Minibinder substitutions against kinase-associated protein B

The target was kinase-associated protein B from Bacillales, possibly a single domain of it.

Target sequence: MAELQVGEVVTGIYKTGKYIGEITEIRPQHYLVRVLAVIKHPMQGDLHSPKDADVLIFHERRALSFREQANIPKQMVKPFENEVPEYMESLKEAVAKMKTELAETASEWAEMSIKAMESLEKDYKF

Starting binder sequence: SREEIEEAIEELIQSIGGDELTEEEKAELRRRKRYLFENFAENEDEYEDVLWIIYEAEMRMLAAKR

This is the structural model for those sequences.
């Protein structure tokens, strides 16, 4: 995979969320990426037991904030060549999409995930 | 695609794990990857979730050695 450069607009995966951002630093195995928009909201619950409600702690996991920087492995970063949406609108859309997909999933894990998303929405202050 | 994600996982195992992980530890990461693809991931978004999950498992293995 070709090396990307500082200033390039990219997608990156971080803690199961997917973001559009700008590379601000190149590191040996990572890029430092400044978040511009959200493509996919992080999944909820325990990543060690994905899609499982029977866990000790069911984690609520926030999306990265506008301009927050994340250290993302180079293998999870790809060029992005389309228009970058506005951050808050992208976050609203990502949350709505995840809630719709969870509502179509008939499981206790999905129900717990919807409750986590509803809690996070209060924090996002839509 | 699934194939692209599997290539990325293998690159993570080889590059970040390098010489610090034993062949047994690398095999464990590959077994966990296969389990997640067979039992968890059903679409492209979930394939990308597997990528992060395996990366995090790899980082925990490395942290335990330090």
């Amino acid at each position: 995979m070709a090396e990307l450069q500082v200033g390039e607009v990219v997608t990156g995966i971080y803690k199961t969320g997917k973001y559009i951002g700008e590379i601000t630093e190149i590191r040996p195995q990572h890029y430092l990426v400044r978040v511009l928009a959200v493509i996919k909201h992080p999944m909820q619950g325990d990543l060690h037991s994905p899609k499982d409600a029977d866990v000790l702690i069911f984690h609520e996991r926030r999306a990265l904030s506008f301009r927050e920087q994340a250290n993302i492995p180079k293998q999870m970063v790809k060029p992005f060549e389309n228009e970058v949406p506005e951050y808050m609108e992208s976050l609203k859309e990502a949350v709505a999409k995840m809630k719709t997909e969870l509502a179509e999933t008939a499981s206790e894990w999905a129900e717990m995930s919807i409750k986590a998303m509803e809690s996070l929405e209060k924090d996002y202050k839509f | 695609s699934r194939e692209e994600i599997e290539e990325a996982i293998e690159e993570l195992i080889q590059s970040i794990g390098g010489d610090e992980l034993t062949e047994e530890e690398k095999a464990e990461l590959r077994r966990r990857k296969r389990y997640l693809f067979e039992n968890f991931a059903e679409n492209e978004d979930e394939y990308e979730d597997v990528l992060w999950i395996i990366y995090e498992a790899e980082m925990r293995m490395l942290a335990a050695k330090r």

All structures and binding effects described here were computed, and none was measured.

The first candidate changed the starting binder from E to H at position 11, I to Y at position 53 and E to V at position 56. It was predicted to bind much more weakly. In the starting design, which remained the baseline, E11 lay against target Q75, I53 rested on target P50, and E56 grazed target L47. The candidate could not be placed reliably on the target, so no new contacts were available to explain the loss.

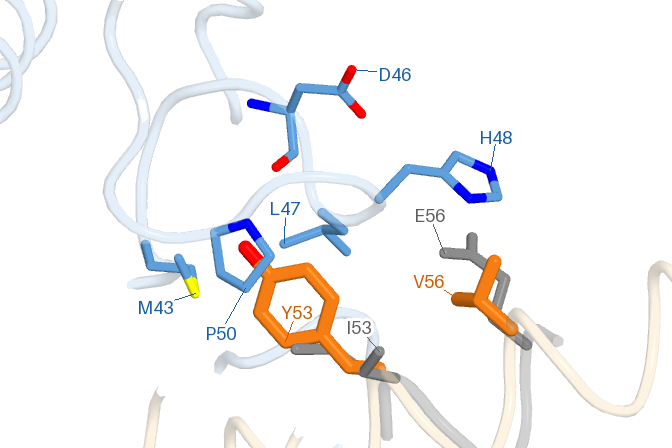
I to Y at position 53 and E to V at position 56 near target M43, L47, H48 and P50, with old side chains gray, new ones orange and target residues blue. The close-ups each come from a single predicted structure, whose polar contacts are dashed; the text counts only contacts that most of the models share.

The second candidate combined L to K at position 36, L to F at position 51 and R to L at position 60. Predicted binding was sharply reduced. Binder L36 and L51 had made nonpolar contacts with target P50 and M76, respectively, and binder R60 had hydrogen-bonded to target H48. Disturbed hydrophobic packing was a possible cause, but the new complex was too uncertain to show it.

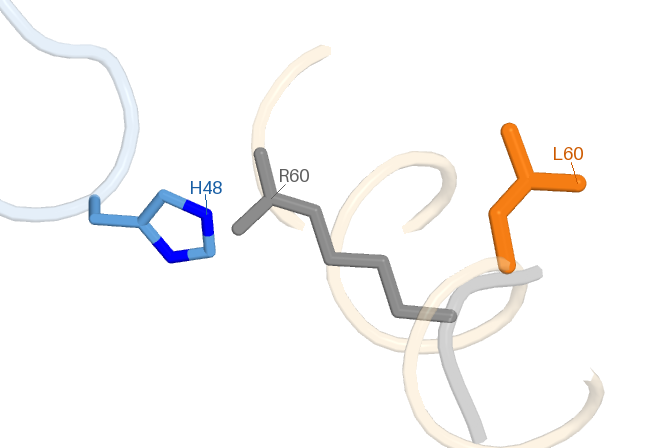
R to L at position 60, beside target H48.

Next came S to A at position 15, Y to E at position 35 and L to M at position 51. This candidate was predicted to bind more tightly and became the baseline. Binder S15 had formed hydrogen bonds with target Q29 and Q75, whereas A15 only brushed them. Position 35 had no lasting target contact in either form, and binder M51 sat against target M76 as the leucine had. The flexible methionine may have fitted better, but the contacts did not explain the gain or single out one substitution.

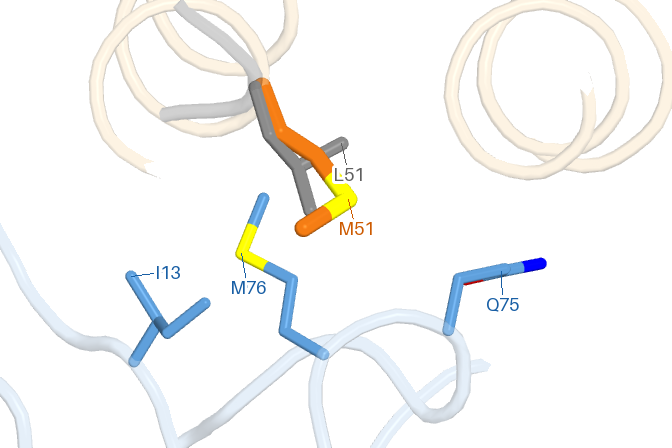
L to M at position 51, with target I13, Q75 and M76.

On that baseline, A to Q at position 8, I to L at position 16 and E to Q at position 56 gave a large predicted loss. Binder I16 had leaned on target Q29, while A8 had only skimmed target Q75, and E56 target L47 and H48. Leucine branches differently from isoleucine and might have spoiled the fit, although without a dependable model of the complex any of the three could have been responsible.

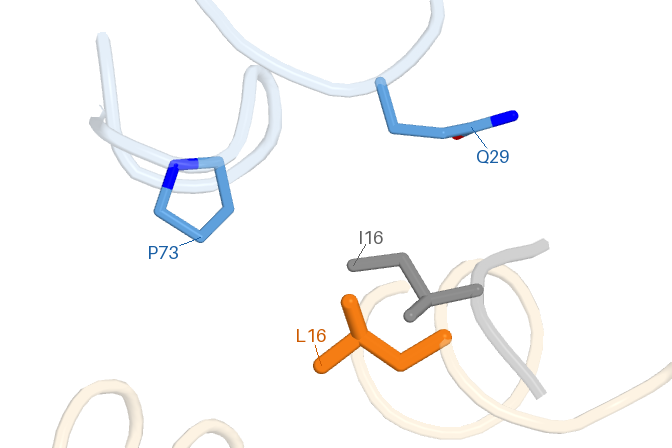
I to L at position 16, near target Q29 and P73.

The fifth candidate carried only R to S at position 60. Predicted binding was essentially unchanged, and the baseline kept its arginine. That long side chain had lain against target H48 and hydrogen-bonded to it, whereas the short serine made no persistent target contact. The interaction therefore appeared to contribute little, perhaps because water can satisfy such polar groups about as well.

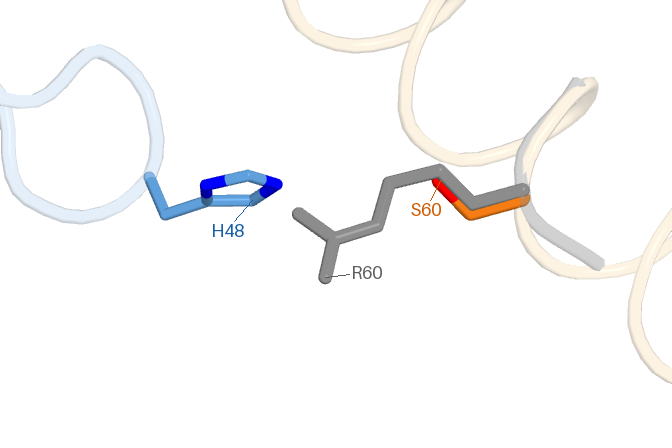
R to S at position 60, next to target H48.

A candidate with E to T at position 11, I to S at position 16 and D to Y at position 49 was expected to hurt binding badly. In the baseline, E11 and I16 met target Q75 and Q29, and D49 touched target T16 while forming a salt bridge with target K40. No trustworthy bound arrangement emerged afterwards. Shortening two contacting side chains and removing the charge that paired with the lysine could each have played a part.

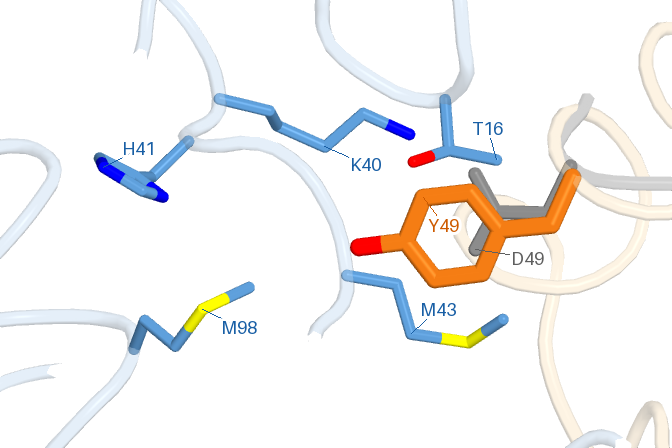
D to Y at position 49, with target T16, K40, H41, M43 and M98.

The seventh candidate introduced A to R at position 8, E to N at position 11 and M to Y at position 51. The result was a steep predicted loss. Binder R8 and Y51 both hydrogen-bonded to the backbone of target Q75, and Y51 still met target M76. However, R8 brought a positive charge close to target K78, and N11 gave up the contact with target Q75. Elsewhere, binder I16 moved from target Q29 to Q75, and binder Y55 lost its hydrogen bond to target H30. Repulsion and these shifts may have outweighed the new bonds.

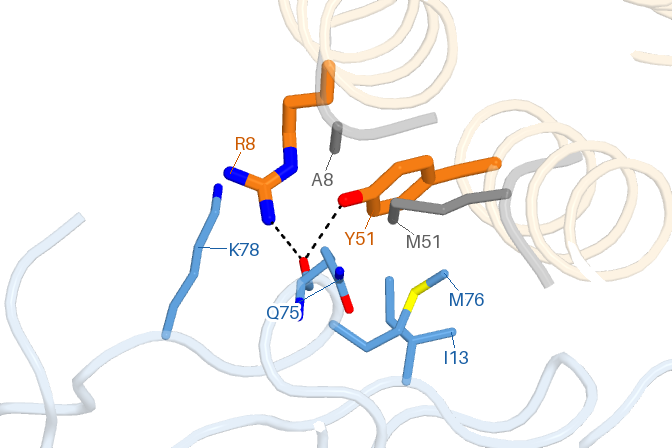
M to Y at position 51 and A to R at position 8, with target I13, Q75, M76 and K78.

L to S at position 12, made alone, was predicted to diminish binding greatly. The leucine had been seated against target P73 and Q75, while the serine scarcely reached Q75. Binder W52 picked up target P73, but binder E11 and I16 lost their contacts with target Q75 and Q29, and the hydrogen bond from binder Y55 to target H30 disappeared. This suggested that a sizeable nonpolar side chain at position 12 both covered the target and held neighbouring contacts in place.

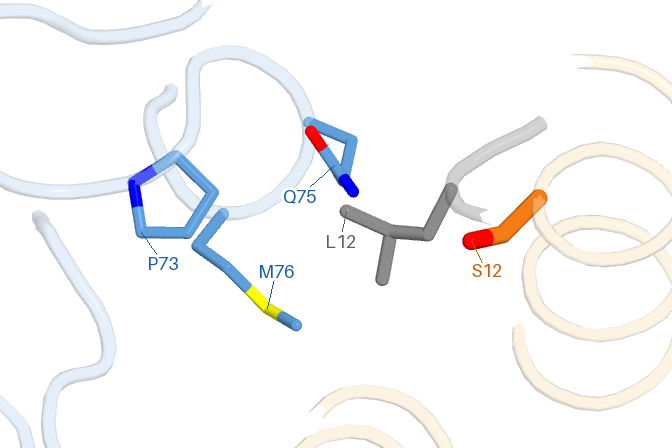
L to S at position 12, beside target P73, Q75 and M76.

The ninth candidate brought together D to Y at position 45, D to Y at position 49 and R to E at position 60. It was predicted to bind far more weakly. Binder Y45 lay against target K40, M43 and M98, and Y49 against target T16, M43, L47 and P50, and each hydrogen-bonded to the target backbone. Yet the salt bridge from binder D49 to target K40 was gone, E60 did not engage target H48, and binder R32 and F40 lost hydrogen bonds to target H48 and K51. Added aromatic packing apparently could not make up for the polar interactions removed.

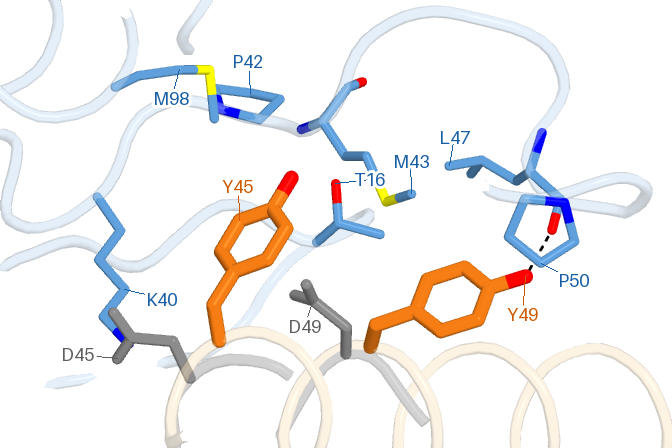
D to Y at positions 45 and 49, among target T16, K40, M43, L47, P50 and M98.

L to M at position 12, also made alone, gave a predicted gain and was carried forward. Where the leucine had touched target P73 and Q75, the methionine touched Q75 and M76, and binder M51 gained a contact with target Q75 as well. Taken with the serine result, this suggested that the site suited a long hydrophobic side chain, with unbranched methionine adapting to it better than leucine.

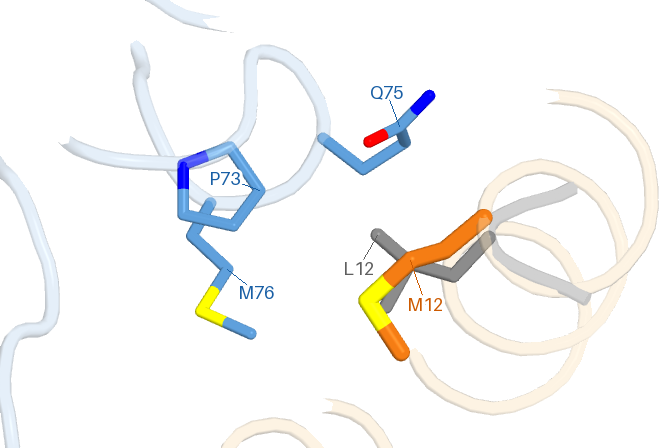
L to M at position 12, beside target P73, Q75 and M76.

With A to L at position 8, predicted binding stayed about level, and the baseline was retained. The alanine had hardly reached target Q75, whereas the leucine settled against both Q75 and target M1. These flexible loop residues may have offered too little burial for the extra contact to matter by itself.

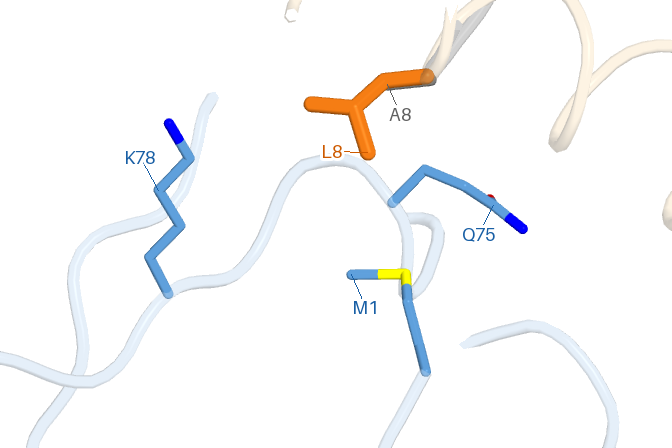
A to L at position 8, near target M1, Q75 and K78.

The twelfth candidate had I to H at position 16, M to V at position 51 and W to L at position 52. Predicted binding fell heavily. Binder W52 had spread across target I13, Y14, K15, T16 and M76, with M51 alongside on target Q75 and M76, and I16 on target Q29. Leucine and valine were plausibly too small to cover that surface, but the candidate's placement was unresolved and the three effects could not be separated.

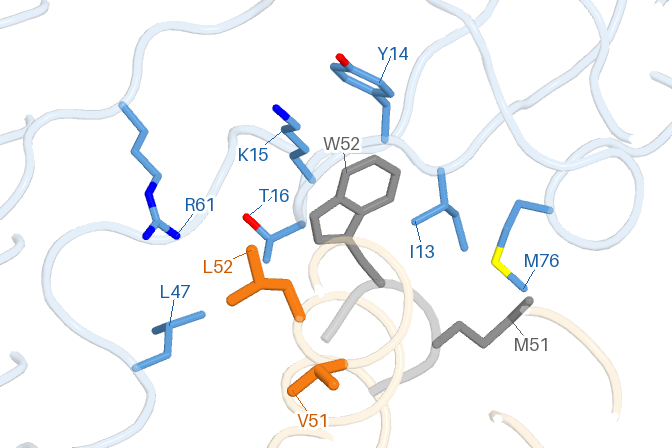
W to L at position 52 and M to V at position 51, with target I13, Y14, K15, T16 and M76.

Together, R to N at position 32, E to L at position 48 and Y to L at position 55 were expected to hurt binding severely. Binder R32 had hydrogen-bonded to the backbone of target H48, E48 had formed a salt bridge with target K18, and Y55 had hydrogen-bonded to target H30 while resting on P73 and M76. Leucine supplies neither a charge nor a hydroxyl, which may account for the loss, though no reliable complex was obtained.

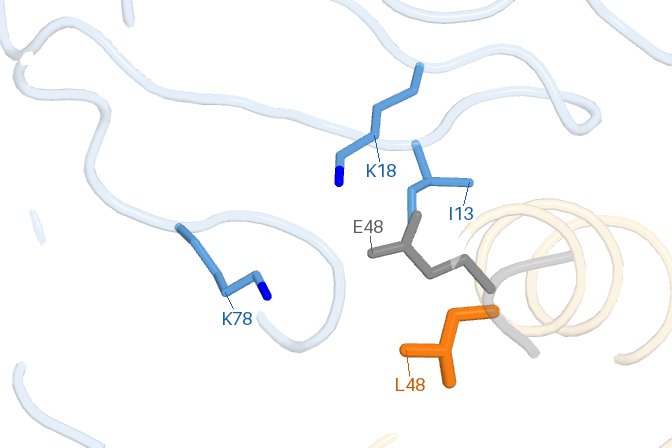
E to L at position 48, near target I13, K18 and K78.

S to G at position 1 made no appreciable difference to predicted binding and was not kept. This residue sat in a loop at the binder's amino terminus, where neither serine nor glycine held any steady contact with the target.

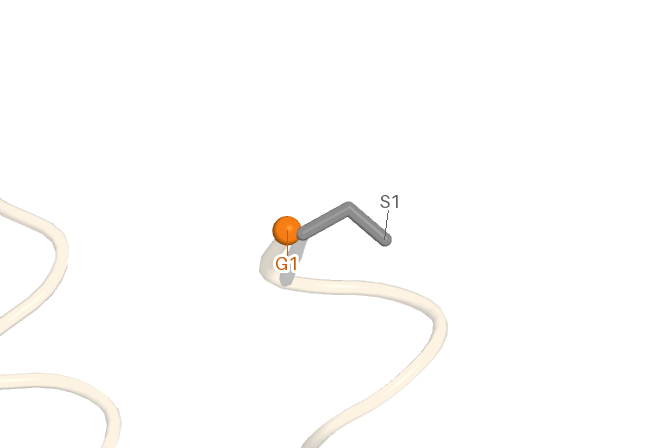
S to G at position 1, with no target residue near enough to be drawn.

The fifteenth candidate contained D to F at position 45, E to Y at position 48 and W to H at position 52. A large predicted loss followed. Binder D45 had lain against target K40 and E48 had paired with target K18, so two acids facing lysines were removed. Histidine also offered a smaller, more polar ring to the target stretch from I13 to T16. Either change could have mattered, but the new binding geometry was too doubtful to interpret.

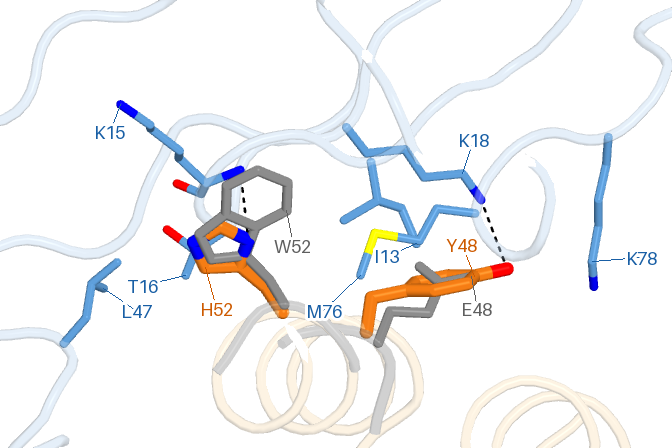
W to H at position 52 and E to Y at position 48, with target I13, K15, T16, K18 and M76.

Another candidate joined E to K at position 11, A to G at position 15 and M to F at position 51. Its predicted binding was greatly reduced. The binder adopted a different orientation, in which F51 met target H48 and P50 instead of the methionine's partners, target Q75 and M76. Binder K11 and G15 had no stable target contact. The charge reversal, a helix-loosening glycine or the rigid ring might each have disfavored the earlier arrangement.

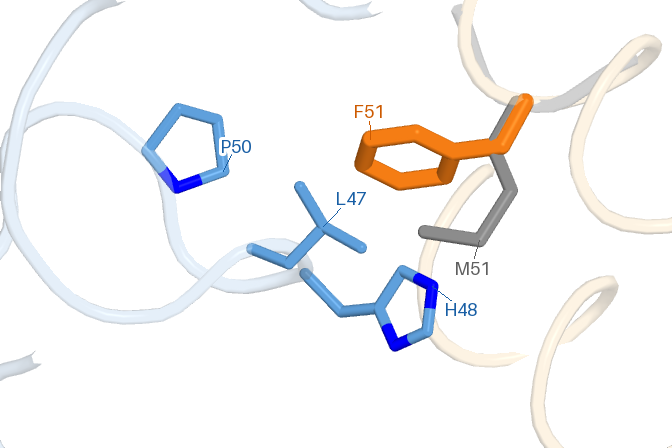
M to F at position 51, with target L47, H48 and P50.

The seventeenth candidate combined I to T at position 5, A to L at position 8 and E to M at position 58. The set was predicted to boost binding and became the baseline. Binder L8 made fuller contact with target Q75 than alanine had, positions 5 and 58 had no steady target contact before or after, and binder D49 lost a contact with target M43. Since L8 alone had been neutral, the other substitutions probably contributed, separately or with it, in a way the contacts did not reveal.

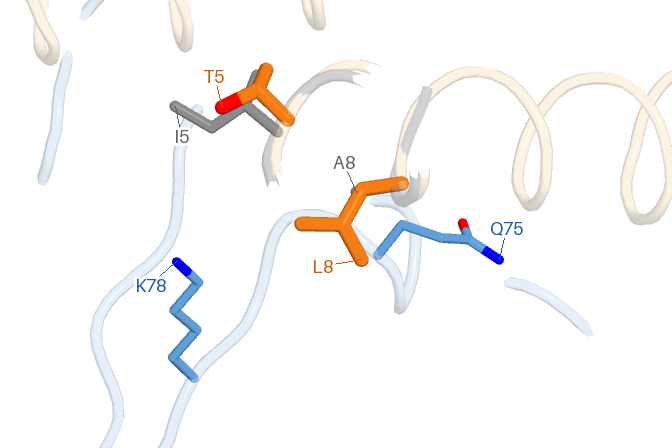
A to L at position 8 and I to T at position 5, with target Q75 and K78.

L to A at position 36 left predicted binding about the same, and the leucine stayed in the baseline. The shorter side chain no longer reached target P50, and binder R32 lost its hydrogen bond to the backbone of target H48, while binder D49 regained target M43. Either the lost contacts were minor or the regained one compensated for them.

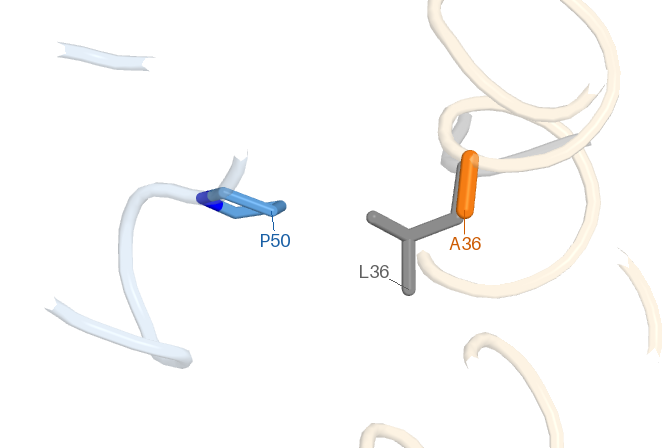
L to A at position 36, next to target P50.

The nineteenth candidate carried K to R at position 33, F to Y at position 40 and W to E at position 52. It was predicted to bind much more weakly. Position 33 remained without a steady target contact. Binder F40 had touched target M43, P50 and K51, with a backbone hydrogen bond to K51, but Y40 kept only P50. Binder E52 hydrogen-bonded to the backbone of target K15 and still touched K15 and T16, yet lacked the tryptophan's contacts with target I13, Y14 and M76. Reduced nonpolar coverage at either site was a likely cause.

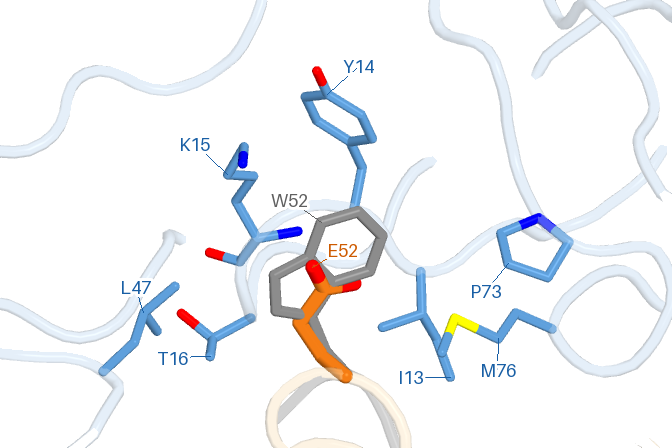
W to E at position 52, with target I13, Y14, K15, T16 and M76.

The best design overall was the seventeenth candidate, which had a confidently modelled interface and was predicted to bind far more tightly than the starting binder. Its new residues were T5, L8, M12, A15, E35, M51 and M58.

Final binder sequence: SREETEELIEEMIQAIGGDELTEEEKAELRRRKRELFENFAENEDEYEDVMWIIYEAMMRMLAAKR

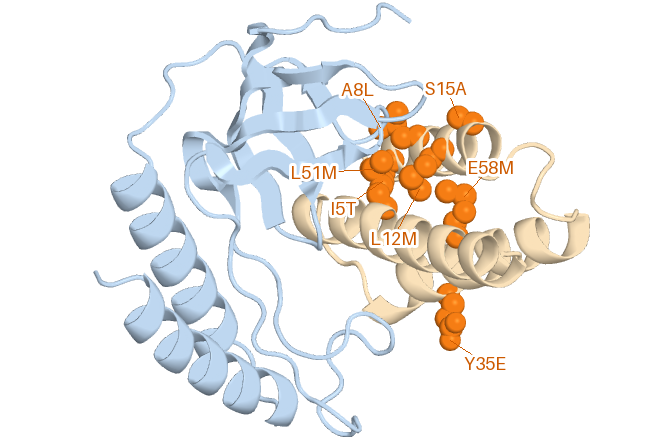
The whole final complex, with the target pale blue, the binder pale orange and side chains that differ from the start as orange spheres.

Overall, the predictions favored flexible hydrophobic side chains against target P73, Q75 and M76. Methionine at binder position 12 had the clearest support, as the only substitution to give a predicted gain alone, while M51 and L8 entered as parts of favorable sets. Three binder aromatics carried much of the remaining modelled interface: W52 across target I13 to T16 and M76, Y55 by target H30, P73 and M76, and F40 on target M43, P50 and K51. The favored designs also kept acids opposite lysines, with binder E46, E48 and D49 paired to target K51, K18 and K40, respectively. Evidence for these aromatics and acids was less direct, since E46 was never varied and the others changed only in combinations.

Binder positions 1, 36 and 60 each tolerated a smaller residue. The predictions disfavored serine at position 12, and every combination that put an aromatic at position 49 or 51 or replaced binder E11, I16, E48 or W52. Extra hydrogen bonds to the target backbone did not rescue predicted binding when existing packing or charge pairing was lost.